The target is the alkaline shock protein from Caloramator.

Target sequence: METEINVNEMGQVKIAPEVISLIASMAVSEVQGVSDLTAGFTGDMLEKVGVKSPGKGIKVQLGENEVLIDVYLIVEYGVVIPELAKEVQRKVKLSVETMTGINVTQVNVHIQGVNFQKEVKDDDKLKK

Starting nanobody, numbered sequentially along the chain: QVQLQESGGGLVQPGGSLRLSCAASGTKVRTSLLGWYRQAPGKERELVASILSELIANYAESVEGRFTISRDNVKNTLYLQMNSLKPEDTAMYYCRDVWSDSWGQGTQVTVSS

Modelled complex:
């Protein structure tokens, strides 16, 4: 299902949910303390097959010129979860609305687990 | 702290071109959600163009086909190429890092015959 956001001189512009999930995943990847996106309890098995899906862990429900987004996360050990969740909500809403003009009515954040990093070094510093 | 500095505004005749620049520090233009906004006298500030990642840009309908947003990741600078300028494009133009809600000081663009 798609939502129509623009009608212009050449016709209609419609946005697929997959584009919205891509934008959301990009925003989530830039939130400090997010370890990974996961498809939740059912999506963990799909992740093990090595498929890299930039919409993974994002569910999009389209309405008339509005959208509801569910985000499923693994967080790093030691994060302040309520603050991280607020930042995820903020960045996802801002990114989707800025890039598409679609009103984001809800961003629901589901913390699925915590990554207990034990002595993993260097790569985390470089990625930041 | 994110800091943004616009330049390149000025007076131009209708049909002319300008290129605006926004030098950024405290953030990387490559990984930020960035936008150009404008505000004409007596009007609300409006989004003109935005860019996320290397491949995704969005434009207001009023400037589609005439303006191009781009960035230089090495110089850490955002650009707005404005072609076929119209009197309606007269406004103060601002660069914004959307995620940090950081704004530049603005650069005036005036299109008049």
């Amino acid at each position: 299902m798609e939502t129509e956001i623009n009608v212009n001189e050449m016709g209609q512009v419609k946005i697929a949910p997959e584009v919205i999930s891509l934008i959301a995943s990009m925003a989530v990847s830039e939130v400090q303390g997010v370890s990974d996106l996961t498809a939740g309890f059912t999506g963990d098995m799909l992740e093990k097959v090595g498929v890299k899906s930039p919409g993974k862990g994002i569910k999009v429900q389209l309405g008339e010129n509005e959208v509801l987004i569910d985000v499923y996360l693994i967080v790093e050990y030691g994060v302040v979860i309520p603050e991280l969740a607020k930042e995820v909500q903020r960045k996802v809403k801002l990114s989707v609305e800025t890039m598409t003009g679609i009103n984001v009515t809800q961003v629901n954040v589901h913390i699925q687990g915590v990554n207990f990093q034990k002595e993993v070094k260097d790569d985390d510093k470089l990625k930041k | 702290q994110v800091q943004l500095q616009e330049s390149g505004g000025g007076l131009v005749q209708p049909g002319g071109s300008l290129r605006l620049s926004c030098a950024a520090s405290g953030t990387k233009v490559r990984t930020s959600l960035l936008g150009w906004y404008r505000q004409a006298p007596g009007k609300e500030r409006e989004l003109v163009a935005s860019i996320l990642s290397e491949l995704i840009a969005n434009y207001a309908e009023s400037v589609e086909g005439r303006f191009t947003i781009s960035r230089d990741n090495v110089k850490n600078t955002l650009y707005l190429q404005m072609n076929s300028l119209k009197p309606e494009d007269t406004a103060m133009y601002y660069c914004r890092d959307v995620w940090s809600d950081s704004w530049g000081q603005g650069t005036q663009v005036t299109v008049s015959s």

All the effects described here, like the structures behind them, come from computer predictions of the binding interface and have not been measured.

The first design makes the edit S50H in the nanobody's CDR2, where the serine only grazes the target's T98 and M99. The calculation strongly disfavors it, so the starting sequence remains the template, the best design so far. No reliable binding arrangement emerges for the variant. A likely reason is that the space beside these target residues is too small for a histidine ring.

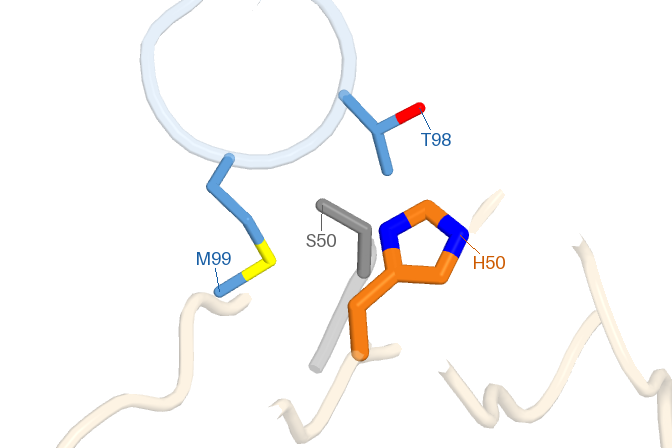
S50H beside target T98 and M99, with the old side chain in gray, the new one in orange and target residues in blue. Only one of the repeated predictions is pictured each time, with dashes for its possible hydrogen bonds; a bond that most other predictions lack is treated as absent in the text.

I56F changes a CDR2 isoleucine that rests against two target methionines, M26 and M99. This edit is predicted to be beneficial, and the design becomes the template. The phenylalanine keeps M26 and trades M99 for L22 and I23. These three lie together on a target helix, and a broad nonpolar ring plausibly covers their greasy surface better than isoleucine does.

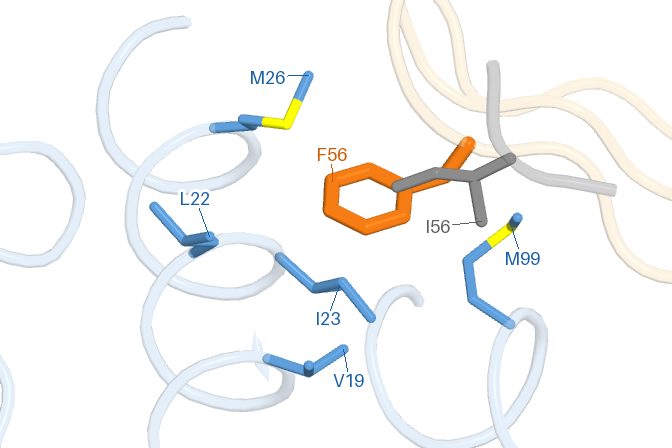
I56F with target L22, I23, M26 and M99.

In CDR3, W99F replaces a tryptophan that packs against the target's A27, E30, K91 and L94, hydrogen-bonds to S95 and makes a backbone hydrogen bond with R90. The edit is predicted to be highly deleterious and is dropped. The model can no longer place the nanobody with confidence. Phenylalanine is smaller and has no ring NH, so it probably cannot supply the same combination of packing and hydrogen bonding.

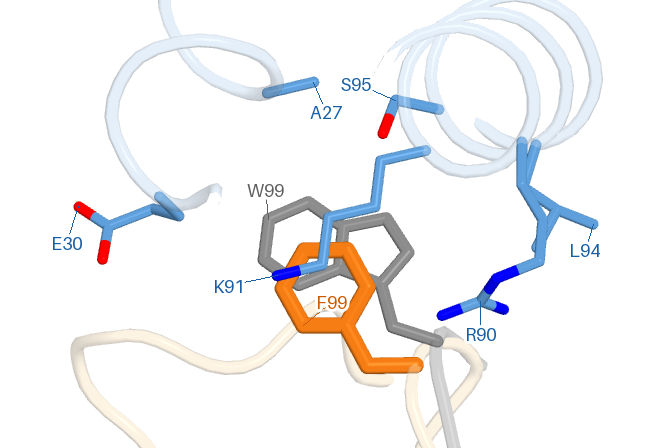
W99F overlaid on the template's pose, with target A27, E30, R90, K91, L94 and S95.

S50E alters a serine that, in the current template, hydrogen-bonds to the backbone of target T98. The calculation comes out heavily against it, and serine stays. The binding mode becomes uncertain. Glutamate is longer, carries a charge and cannot donate a hydrogen bond, but since neutral histidine also fares badly, lack of room is the simpler explanation.

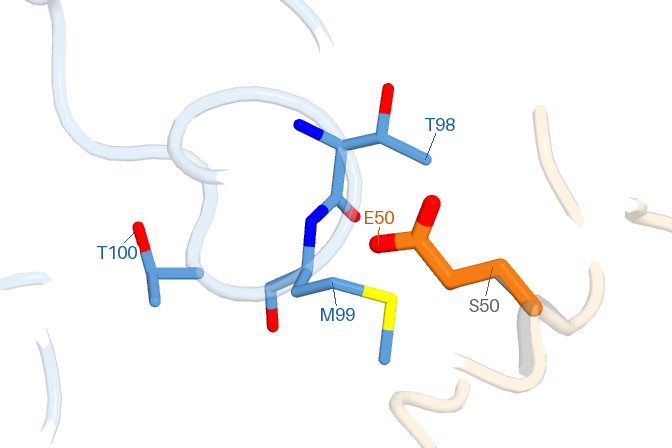
S50E overlaid on the template's pose, near target T98, M99 and T100.

The next design is L33Y/S50R/S53N. L33 in CDR1 sits against the target's S95, T98 and M99, S50 bonds to the T98 backbone, and S53 in CDR2 touches M26. Together the edits are predicted to be severely deleterious, and none is kept. No dependable complex is found. All three side chains grow, and arginine at position 50 could be enough to explain the loss, so little is learned about the other two.

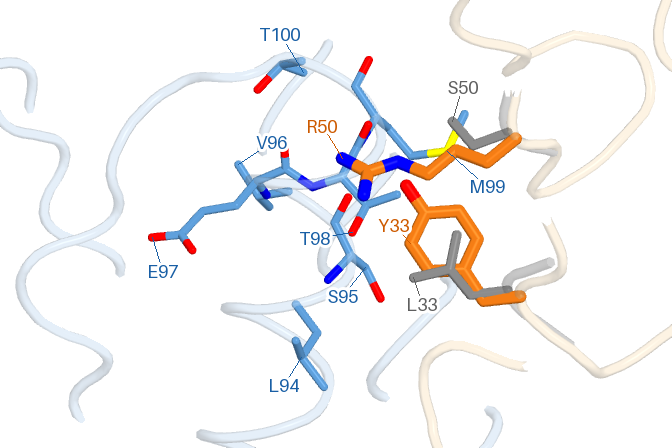
L33Y and S50R overlaid on the template's pose, along target residues L94 to T100.

L55I/A57T/W99Y combines two CDR2 edits with one in CDR3. L55 leans on target M26, A57 just reaches M99, and W99 holds its site between the target's helices. This design is disfavored, leaving the template as it is. I55 and T57 make much the same contacts as before, and the nanobody's F56 picks up target V19. Y99 retains A27, K91 and the backbone bond to R90, but loses E30 and L94 and touches S95 without a hydrogen bond. That poorer fit is the likeliest cause, though it is not tested in isolation.

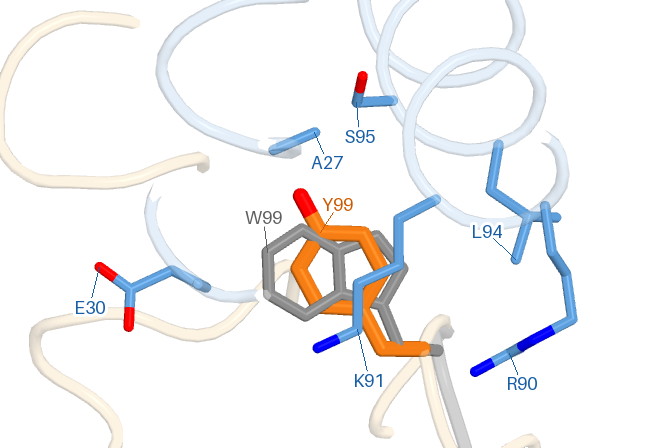
W99Y with target A27, E30, R90, K91, L94 and S95.

L33F/L55F/F56Y edits three nonpolar residues: L33 on the target's S95, T98 and M99, L55 on M26, and F56 on L22, I23 and M26. The prediction is strongly deleterious, and the design is set aside. Its position on the target is unresolved. Two new rings and a hydroxyl may overcrowd the hydrophobic surface, but no single edit can be blamed.

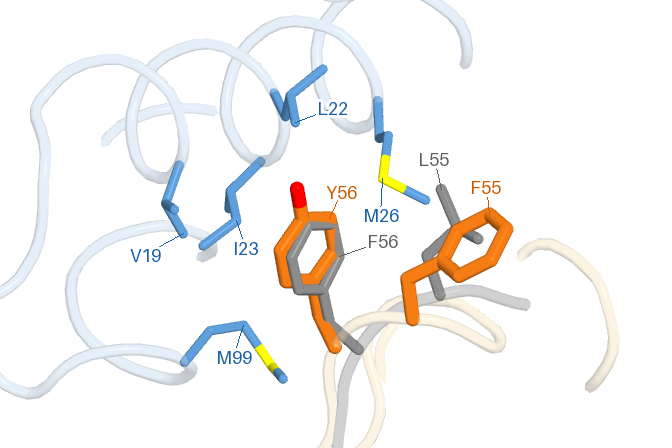
F56Y and L55F overlaid on the template's pose, near target L22, I23, M26 and M99.

L52P changes a CDR2 leucine nestled among target I23, M26 and M99. It is sharply disfavored by the calculation, so leucine is retained. The variant yields no trustworthy pose. Proline has less reach, lacks a backbone NH and restricts the chain, so it could both empty this contact and distort the loop.

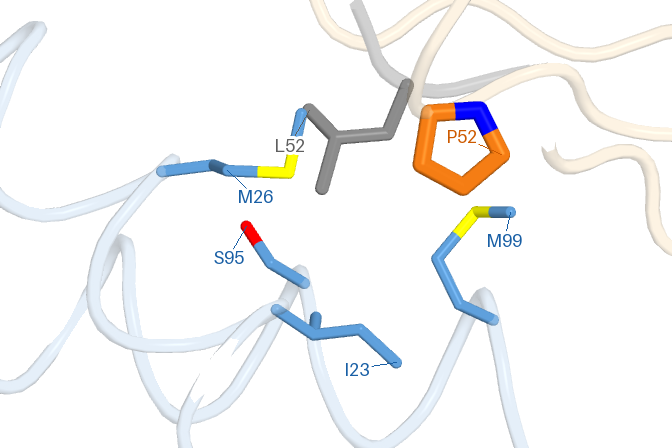
L52P overlaid on the template's pose, with target I23, M26, S95 and M99.

A57G removes a methyl group that makes only glancing contact with target M99. The calculation favors the edit, and it joins I56F in the template. Glycine itself has no lasting contact, but the surrounding interface shifts. The nanobody's L55 gains target L22 and I23, and its L33 gains L94, while S53 lets go of M26 and F56 of L22 and M26. Glycine's backbone freedom may allow CDR2 to settle differently, which would explain how an edit can help without adding a contact of its own.

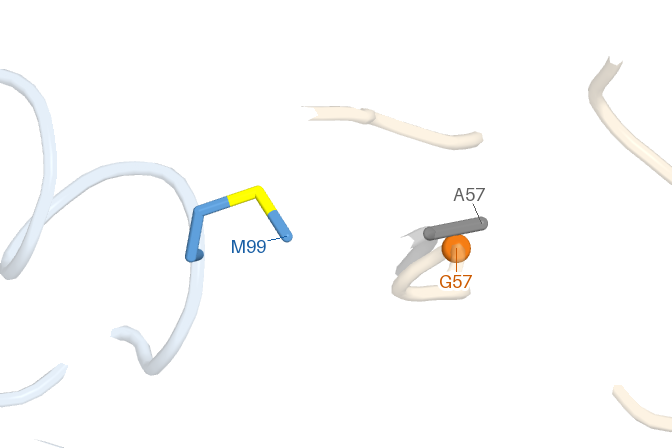
A57G beside target M99.

F56L/V98I/W99F follows. F56 now only brushes target V19 and M99, V98 in CDR3 packs against L94, and W99 keeps its contacts from A27 to S95. The combination is predicted to be very deleterious and is not carried forward. The model gives no convincing placement. W99F had this effect alone, so the other two edits cannot be judged here.

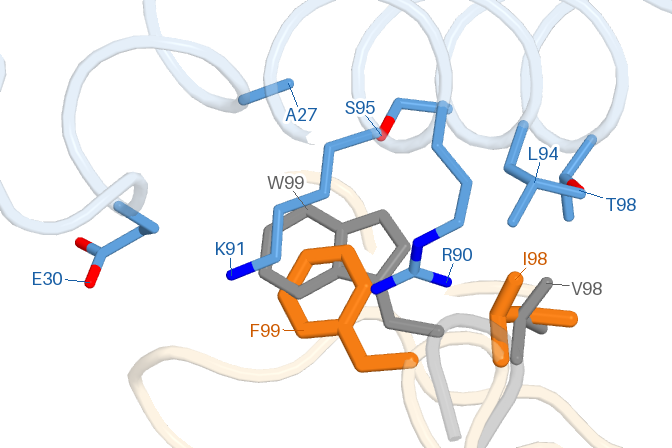
W99F and V98I overlaid on the template's pose, near target A27, E30, K91, L94 and S95.

In L33M/S50N/I51D, the outgoing leucine contacts target L94, S95, T98 and M99, the serine bonds to the T98 backbone, and the CDR2 isoleucine lightly touches M99. The calculation strongly disfavors this set, and the template stands. How the variant would bind is unclear. Asparagine again enlarges position 50, and aspartate puts a charge at a position that usually helps form a nanobody's core. Either could be responsible, and methionine is not cleared.

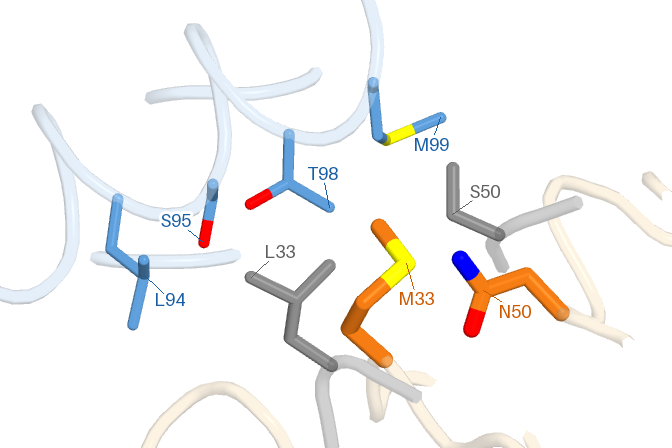
L33M and S50N with target L94, S95, T98 and M99.

T31R/S53G/L55V edits a CDR1 threonine that lies against target E30, a serine that skims M26, and a leucine packed on L22, I23 and M26. The design is predicted to be beneficial, and all three edits enter the template. R31 still packs on E30, G53 stays marginal, and V55 exchanges I23 for M99. The nanobody's N58 now forms a backbone-to-backbone hydrogen bond with target M99 and another bond to the backbone of T100. In return, S50 loses its bond to T98, L33 leaves L94 and L52 leaves I23. Smaller CDR2 side chains may let the loop approach the target backbone, although the credit cannot be divided among the edits.

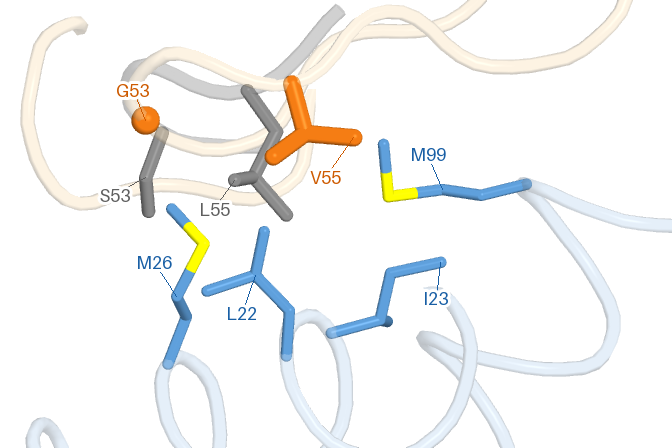
L55V and S53G with target L22, I23, M26 and M99.

F56I restores the original residue at a position where phenylalanine now has just a faint contact with target M99. The edit is predicted to be neutral, and the template keeps F56. Isoleucine touches M99 just as lightly. The ring's earlier advantage seems to have depended on a loop arrangement that later edits changed, so an edit's value can shift with its neighbors.

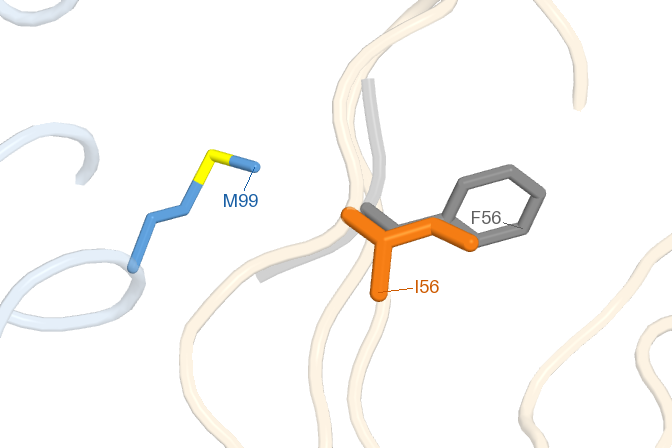
F56I next to target M99.

R31T/E54D/S100R involves an arginine resting on target E30, a CDR2 glutamate at the fringe of M26, and a CDR3 serine with no consistent contact. The calculation finds essentially no difference, so the template is unchanged. T31 packs on E30 as arginine did, D54 makes no stable contact, and R100 brings a positive charge near the target's similarly charged K91. Unless opposing effects cancel, these positions are tolerant, and arginine at 31 is probably not the main source of the earlier gain.

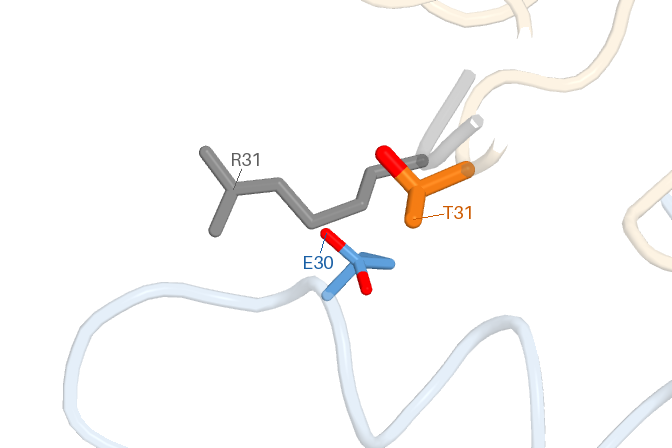
R31T against target E30.

G57D puts a side chain on a glycine that is barely within reach of target M99. This edit is predicted to be deleterious, and glycine remains. Aspartate adds no real contact. The nanobody's V55 loses target L22 and M99 and its framework L47 loses T98, while L52 regains I23 and F56 returns to L22 and I23. Since glycine also outperforms alanine, the loop probably prefers having no side chain here, regardless of charge.

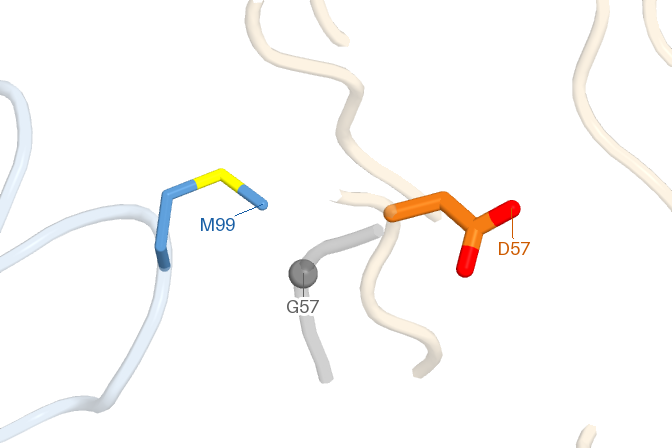
G57D beside target M99.

Next comes V55L/F56R/W99F. V55 packs against target L22, M26 and M99, F56 grazes M99, and W99 has its usual packing and hydrogen bonds. The design is heavily disfavored and is discarded. L55 adds I23 and R56 stays peripheral, while the nanobody's L33 regains L94. However, F99 loses A27 and the hydrogen bond to S95, and N58 merely packs on M99, giving up both bonds to the target backbone. The loss of tryptophan may suffice as an explanation, with the change in CDR2 possibly adding to it.

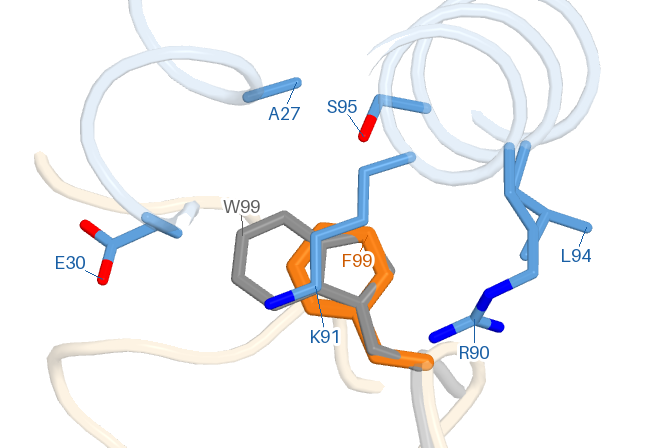
W99F with target A27, E30, R90, K91, L94 and S95.

S50Y/V55F/G57N edits three CDR2 residues: a serine lightly touching target T98 and M99, the valine on L22, M26 and M99, and the glycine near M99. A large deleterious effect is predicted, and the template is retained. The calculation cannot settle on a binding mode. Every edit adds bulk, and enlarging either position 50 or 57 alone has already been costly, so crowding is a reasonable inference.

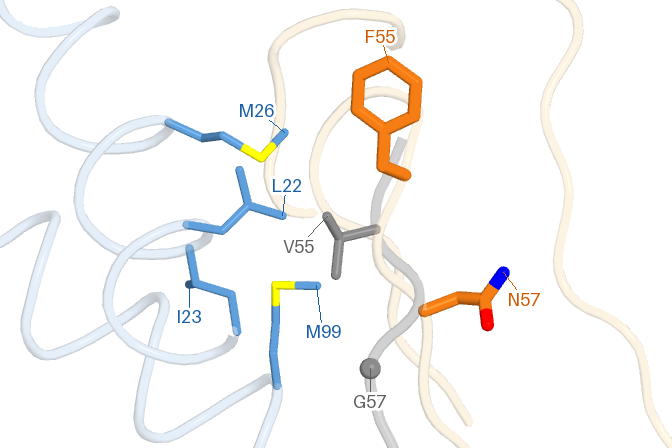
V55F and G57N overlaid on the template's pose, near target L22, I23, M26 and M99.

I51F/L52I/F56L changes L52, which packs on target M26 and M99, along with two residues that only brush M99. The calculation strongly disfavors the design, and it is not adopted. No credible pose results. A ring at 51 might disturb the loop's base, or isoleucine's branching might fit poorly at 52, but the contacts do not distinguish these possibilities.

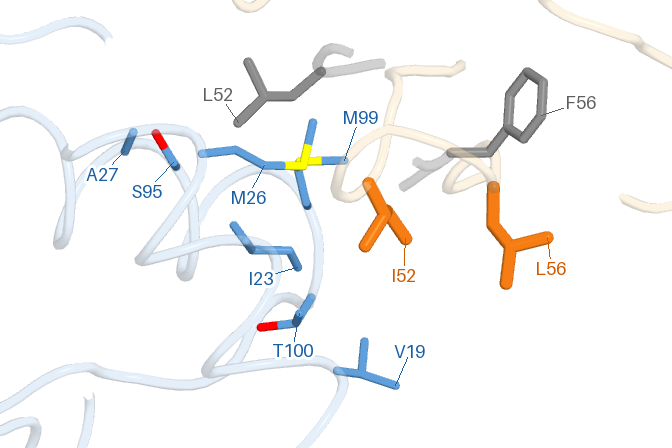
L52I and F56L overlaid on the template's pose, near target I23, M26 and M99.

The best design overall carries T31R/S53G/L55V/I56F/A57G. It is predicted to be far better than the starting nanobody, and its interface is modelled with confidence.

Final sequence: QVQLQESGGGLVQPGGSLRLSCAASGTKVRRSLLGWYRQAPGKERELVASILGEVFGNYAESVEGRFTISRDNVKNTLYLQMNSLKPEDTAMYYCRDVWSDSWGQGTQVTVSS

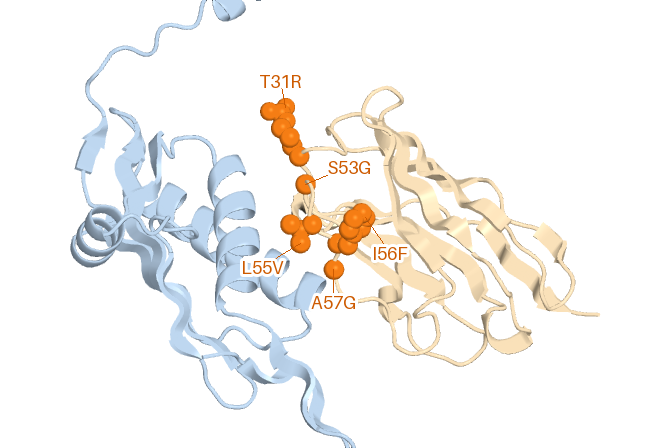
The final complex, with the target in pale blue, the nanobody in pale orange and the side chains that differ from the start as orange spheres.

Against this target, the predictions favor a tryptophan at nanobody position 99, packed among the target's A27, E30, K91 and L94 and hydrogen-bonded to R90 and S95. Every design with a smaller ring there is disfavored. Around it, medium-sized aliphatic side chains cover the largely nonpolar helical surface: L33 on S95, T98 and M99, L47 on T98, L52 on M26 and M99, V55 on L22, M26 and M99, and V98 on L94. Of these, only L52 is probed by a single edit, so the case for the others rests on contacts and combined edits.

The predictions also favor a compact, flexible CDR2, with serine at 50, glycine at 57 and N58 placed to bond with the backbone of target M99 and T100. In the final setting, position 56 accepts phenylalanine or isoleucine, and positions 31, 54 and 100 appear to have some latitude. The edits to avoid are a larger residue at 50, a side chain at 57, proline at 52 and the replacement of W99.